# Binder variants against a Streptococcus iniae isochorismatase family protein

Target sequence: MLEINRDSALEDFNARIDLYRKKDKNIIFIQHNDLSLKNGTPEWKIDERLHLNKNDLCIQKTHANAFYKTDLLNKLIDKNTKSIEFCGAQTEYCVNATVEFAFGLGFDNFMKKGHTSTENNEFLSAQKTVEYFENNIWNNRFLKIID

Starting minibinder sequence: VSSRVPPDGRLVIDAGSLREALRFLQRVANGESEEAVARGDRLADRYERELGPEELRRVNLRYFAEFLEVARRLR

A model of the two together, with the target as the first chain:
């Protein structure tokens, strides 16, 4: 595949992952899927460009809000968590739903600028969506942007 | 500044929907069309039907990484 500039987005995420690991903190990954069953496996290669670890916690969700019908809150409580740094996709949908709910639950939320992604839609470009949520919806209301 | 970690914080990464990532990537690769979306859906259906949780996690993370790179490039 292409090697030019492919590392810029992944390097940003991996820098945060690596920093939390230096603090001896596992990562929480949220996956959205509808599948409840498994079966045979086709051949495929693991994409290791993200610095994932077998000890990271993985939560599967079926709705945009990662707390809804999942073990996420219990796992955060078990870890004595007071603050959450969010990143991922999609800015206005899954990330926002989870951020706003975490705020309502009393967590102190943080996000590094530019650390969510989304697609263009019929109203806004992806870039404008990210800027809108960071500047108008989220910052100093539901989370603090750290630069 | 940007290297700070909240002392009692956890990093939560939402890898999003495998289906939505596949739909997006098919549209980028094959043009905006209902057929491209349908290809993405068929791939997602196959993965979701055939893979166990660990393999599905790995596939989801692979396509999340690809989504991030492609979405960043298109800005």
């Amino acid at each position: 595949m292409l090697e030019i500039n492919r590392d810029s987005a992944l390097e940003d995420f991996n820098a945060r992952i690596d920093l939390y690991r230096k603090k001896d903190k596992n990562i929480i990954f949220i996956q959205h899927n509808d599948l409840s069953l498994k079966n045979g496996t086709p051949e495929w290669k693991i994409d290791e460009r993200l610095h994932l670890n077998k000890n990271d916690l993985c939560i599967q969700k079926t709705h945009a809000n990662a707390f809804y019908k999942t073990d996420l809150l219990n796992k955060l409580i078990d870890k004595n968590t007071k603050s959450i740094e969010f990143c991922g996709a999609q800015t206005e949908y899954c990330v926002n739903a989870t951020v706003e709910f975490a705020f309502g639950l009393g967590f102190d939320n943080f996000m590094k600028k530019g650390h969510t992604s989304t697609e263009n839609n019929e109203f806004l470009s992806a870039q404008k969506t990210v800027e809108y949520f960071e500047n108008n919806i989220w910052n100093n209301r539901f989370l603090k942007i750290i630069d | 500044v940007s290297s700070r970690v909240p002392p009692d914080g956890r990093l939560v990464i939402d890898a999003g929907s495998l289906r939505e990532a596949l739909r997006f990537l098919q549209r980028v690769a094959n043009g905006e069309s209902e057929e491209a979306v349908a290809r993405g859906d068929r791939l997602a259906d196959r993965y979701e039907r055939e893979l166990g949780p660990e393999e599905l996690r790995r596939v989801n993370l692979r396509y999340f990484a690809e989504f991030l790179e492609v979405a960043r490039r298109l800005r």

All structures are computed models of the complex, and all binding outcomes are predictions rather than measurements.

## Glu48→Asp

Binder Glu48, in helix 2, rests against target Leu35, near the like-charged Asp34. Predicted binding strength for the Glu48→Asp variant is lower than for the starting design, which remains the current lead. The candidate cannot be placed reliably, so contacts offer no explanation.

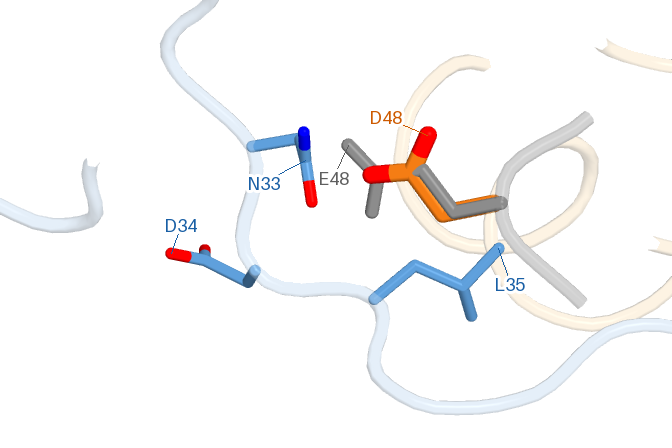
Glu48→Asp overlaid on the earlier pose near target Asp34 and Leu35, with the old side chain gray, the new orange and target residues blue. These views use one predicted model apiece and draw its polar contacts as dashes; some don't hold up in repeat predictions, and the text doesn't count them.

## Asp14→Ser/Arg75→Tyr

Asp14, on the binder's strand, forms a salt bridge with target Lys61, while the terminal Arg75 touches target Gln127. Grafting both edits onto the current lead loosens its predicted grip. No dependable pose emerges; losing the salt bridge may contribute.

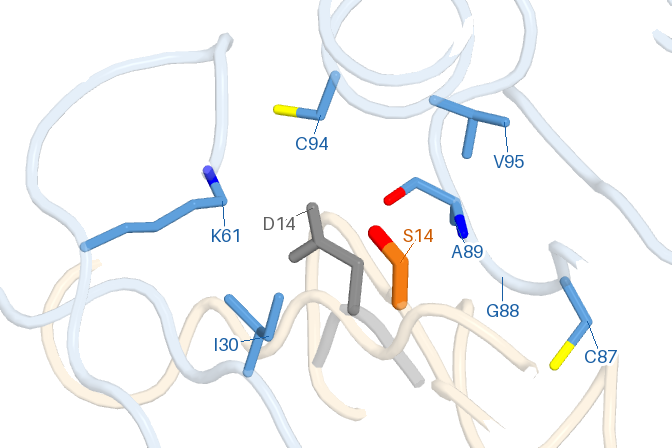
Asp14→Ser with target Ile30, Lys61, Cys87 and Ala89.

## Ala15→Ser/Phe67→Tyr

Binder Ala15, just past the strand, pairs its backbone with target Ile30; Phe67, in helix 3, lies against target Ala89 and Ser117 through Glu119. With these edits, the complex is expected to form more readily, and both are kept.

Ser15 touches target Phe29 and adds a hydrogen bond to the Ile30 backbone, while Tyr67 hydrogen-bonds to target Glu119. Either new hydroxyl could help by finding a polar partner with little added bulk.

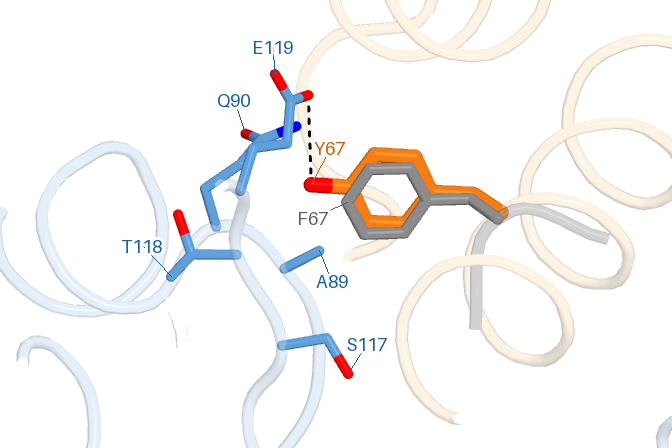
Phe67→Tyr with target Ala89, Ser117 and Glu119.

## Pro6→Arg/Leu11→Phe

Binder loop residue Pro6 touches target Phe110, and strand residue Leu11 nestles among target Arg16, Ile17, Tyr20, Ile27 and Glu85. The edited binder is predicted to underperform the current lead badly. Its placement is uncertain, but phenylalanine may crowd the pocket, and arginine sacrifices proline's rigidity.

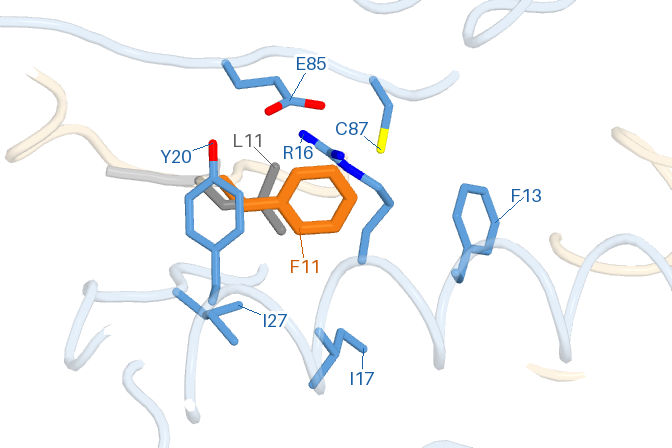
Leu11→Phe with target Ile17, Tyr20 and Ile27.

## Gly16→Asp/Tyr67→Phe

Binder loop residue Gly16 shares a backbone hydrogen bond with target Ala89, and Tyr67 bonds to target Glu119. Computed binding strength for this variant is far lower than for the current lead, with no reliable pose. Phenylalanine lacks the bonding hydroxyl, and aspartate may bring an unpaired charge into the interface.

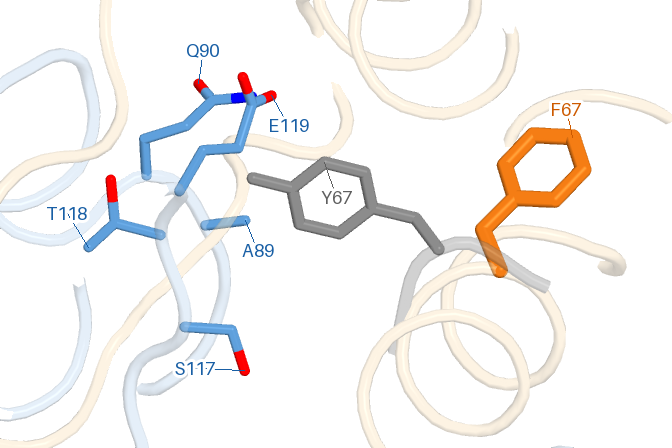
Tyr67→Phe overlaid on the earlier pose near target Ala89 and Glu119.

## Leu11→Met/Arg49→Leu

Binder Leu11 occupies the pocket around target Ile17 and Ile27, whereas Arg49, in helix 2, only grazes target Lys38. Grafting these edits onto the current lead greatly loosens its modelled grip. The new contacts are unresolved; flexible methionine may fit less snugly than branched leucine, though the edits cannot be separated.

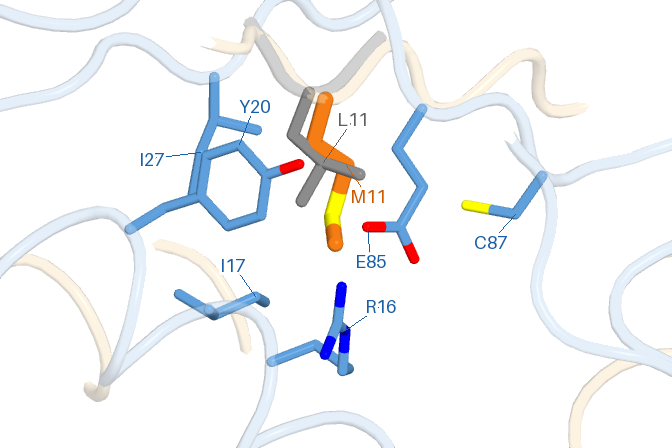
Leu11→Met with target Ile17, Tyr20 and Ile27.

## Ser3→Ala/Arg62→Phe/Tyr63→Phe/Ala71→Ser

Binder Ser3 brushes target Arg16 and Leu19. In helix 3, Arg62 contacts target Asp47, Tyr63 has no consistent target partner, and Ala71 grazes target Thr118. If the binder undergoes these edits, its complex is predicted to form far less readily. Without a trustworthy pose, losing a positive charge near target Asp47 is only one possible cause.

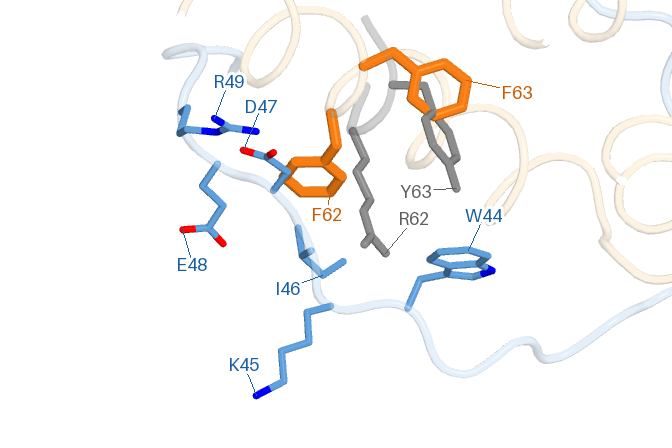
Arg62→Phe/Tyr63→Phe overlaid on the earlier pose near target Trp44, Asp47 and Arg49.

## Asp8→Glu/Glu50→His

Binder loop residue Asp8 makes backbone hydrogen bonds with target Lys82 and Ser83; Glu50, in helix 2, scarcely reaches target Lys38. The candidate falls far short of the current lead in predicted binding. It has no settled pose, but a longer side chain might disturb the turn preceding the binder's strand.

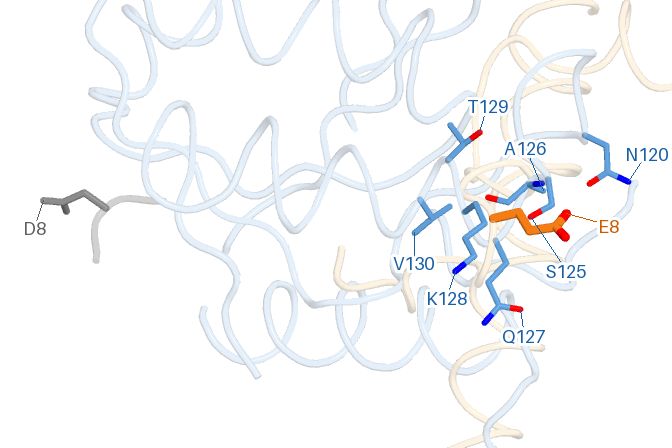
Asp8→Glu overlaid on the earlier pose, with target Asn120, Gln127 and Val130.

## Gly9→Ala

Gly9 begins the binder's strand, its backbone hydrogen-bonded to target Lys25. Predicted binding strength for the Gly9→Ala variant is higher than for the current lead, which it replaces.

Ala9 sits against target Ser83 and Phe110, and binder Pro7 now bonds to target Lys25. The methyl group probably fills a small gap and may also steady the backbone.

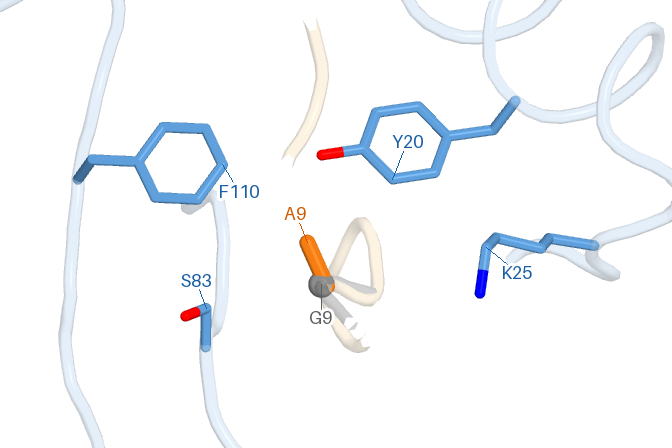
Gly9→Ala with target Lys25, Ser83 and Phe110.

## Val5→Tyr

Val5, in the binder's opening loop, lies against target Leu19, Tyr20 and Lys23. Grafting Val5→Tyr onto the current lead weakens its predicted hold.

Tyr5 instead hydrogen-bonds to target Arg16 and touches Ile146, while binder Asp8 loses its backbone bond to target Lys82. The ring's new contacts apparently do not repay the loss of valine's compact packing.

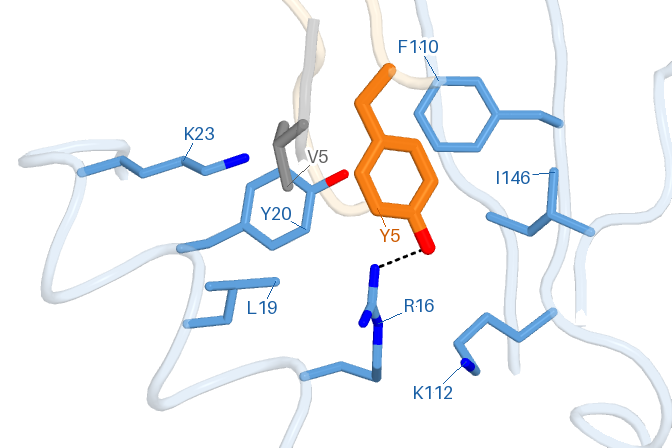
Val5→Tyr with target Arg16, Leu19, Tyr20 and Ile146.

## Pro6→Tyr/Phe24→Tyr

Binder Pro6 meets target Phe110, and Phe24, in helix 1, meets target Glu119. The binder with both tyrosines is predicted to underperform the current lead by a wide margin. No clear pose results; proline may help shape the loop, although neither of its replacements is tested alone.

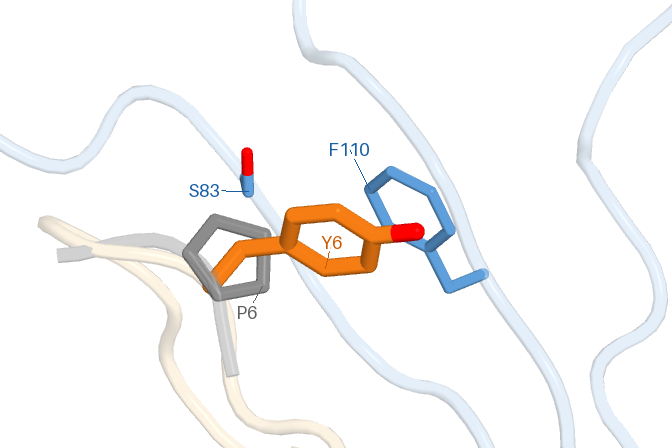
Pro6→Tyr with target Ser83 and Phe110.

## Asp8→Ile/Leu68→Gln

Binder Asp8 contacts target Lys82, and Leu68, in helix 3, covers target Ala9 and Phe13. With these edits, the complex is expected to form much less readily. Its geometry is uncertain, but isoleucine may suit the turn poorly, and glutamine would bring a polar group to a hydrophobic patch.

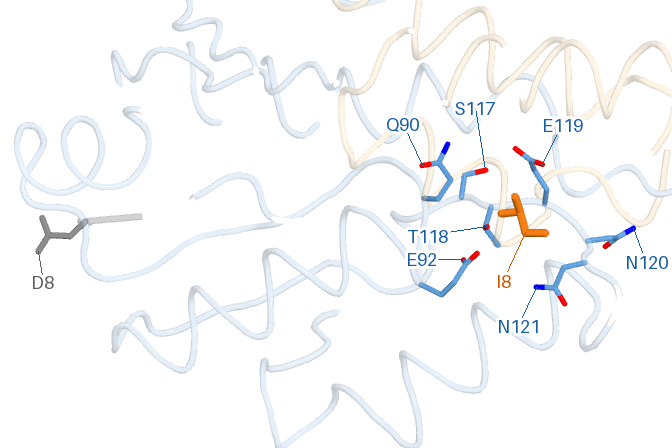
Asp8→Ile overlaid on the earlier pose, with target Gln90, Glu119 and Asn120.

## Val12→Phe/Ile13→Trp/Leu56→His/Phe64→Lys

Binder Val12 and Ile13 lie between two target strands, bonding to the backbones of Glu85 and Cys87 on one side and Ile28 and Ile30 on the other. In helix 3, Leu56 touches target Asn33, and Phe64 meets target Phe13, Phe29, Leu50 and Gly88.

Computed binding strength for this variant is far below that of the current lead. No pose is convincing; the aromatics may overfill the strand's site, and lysine may bury a charge.

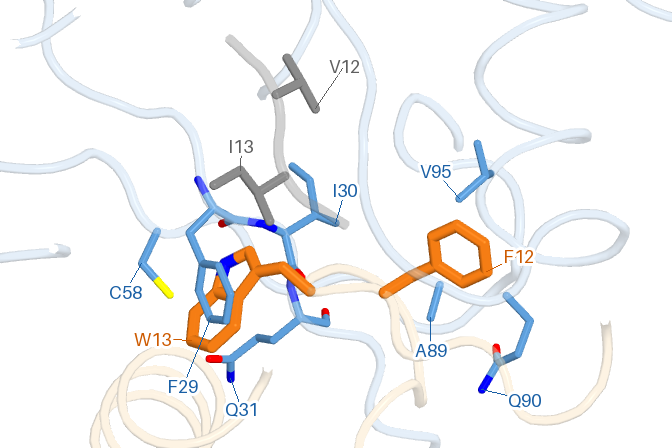
Val12→Phe/Ile13→Trp overlaid on the earlier pose near target Phe29, Ile30 and Ala89.

## Glu69→Tyr

Binder Glu69, in helix 3, leans on target Leu10. Grafting Glu69→Tyr onto the current lead sharply loosens its predicted grip. The candidate has no reliable placement, and the old contact does not explain so large a loss.

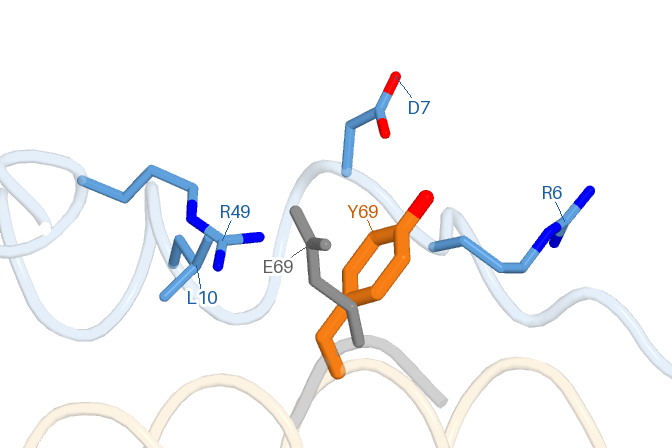
Glu69→Tyr overlaid on the earlier pose near target Leu10 and Arg49.

## Ala9→Gly/Gly16→Val/Glu48→Asp/Leu61→Ala

Binder Ala9 touches target Ser83 and Phe110, and Gly16 bonds to target Ala89. Glu48 lies along target Asn33 through Leu35, while Leu61, in helix 3, meets target Phe29. If the binder undergoes these edits, its complex is predicted to form more readily, and all are carried forward.

Val16 packs against target Ala89 and Gln90, Asp48 hydrogen-bonds to target Ser36, and Ala61 contacts target Ile46. Gly9 keeps only glancing contacts, while binder Asp14 gains a hydrogen bond to target Thr98. New packing and less repulsion from target Asp34 may both help, but no edit can be credited alone. Gly9 and Asp48 each fare worse in single comparisons, so they either depend on context or are outweighed here.

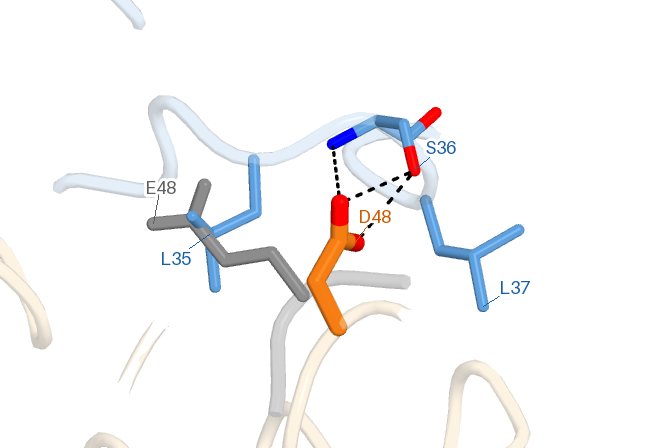
Glu48→Asp near target Leu35, Ser36 and Leu37, with the old binder overlaid on the new pose.

## Val16→Ile/Ala65→Met

Binder Val16 rests on target Ala89 and Gln90, and Ala65, in helix 3, on target Leu10. The edited binder is predicted to outbind the current lead, and both edits are kept.

Ile16 retains the same partners, while Met65 spans target Leu10 and Leu50, the latter no longer touched by binder Phe64. Either larger side chain may fill its site more completely.

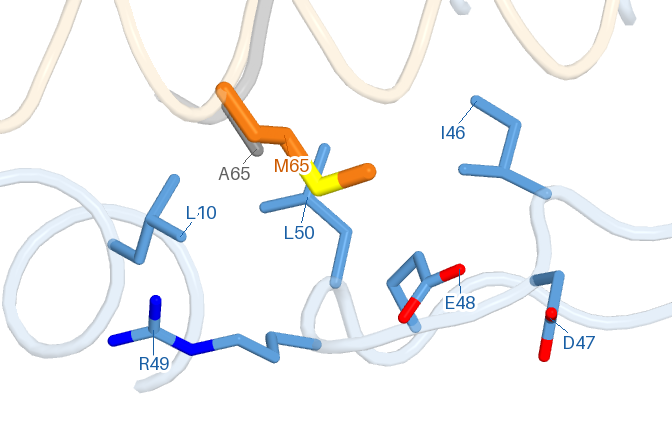
Ala65→Met with target Leu10, Ile46 and Leu50.

## Ala15→Ser/Gly16→Ile/Glu48→Asp/Leu61→Ala/Ala65→Met/Phe67→Tyr

These net edits define the best design overall, which has a confidently modelled interface and far better predicted binding than the start.

Final sequence: VSSRVPPDGRLVIDSISLREALRFLQRVANGESEEAVARGDRLADRYDRELGPEELRRVNARYFMEYLEVARRLR

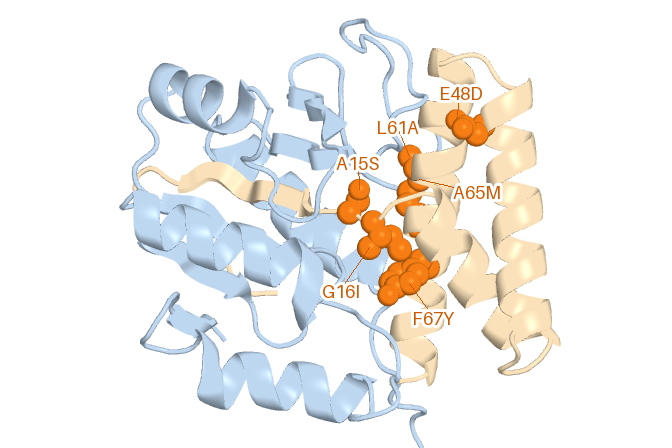
The final complex, with the target pale blue, the binder pale orange and side chains differing from the start as orange spheres.

The predictions favor a binder strand, spanning positions 10 to 14, that pairs with two target strands. It carries branched aliphatic residues at 11 to 13 and aspartate at 14, facing target Lys61. Before the strand, they favor retaining Val5, Pro6 and Asp8; after it, a small hydroxyl side chain at 15 and a branched hydrophobic one at 16.

On helix 3, the favored design offers hydrophobic Phe64, Met65 and Leu68 to target Phe29, Leu10, Leu50 and Phe13, bonds Tyr67 to target Glu119, and retains Glu69. Binder Asp48 and Ala61 are supported only in combination with other edits.

The clearest things to avoid are tyrosines at binder positions 5 and 69. More tentatively, because the edits come in groups, the predictions disfavor aromatics in the strand, methionine at 11, a negative charge at 16, and polar or charged side chains at 64 and 68.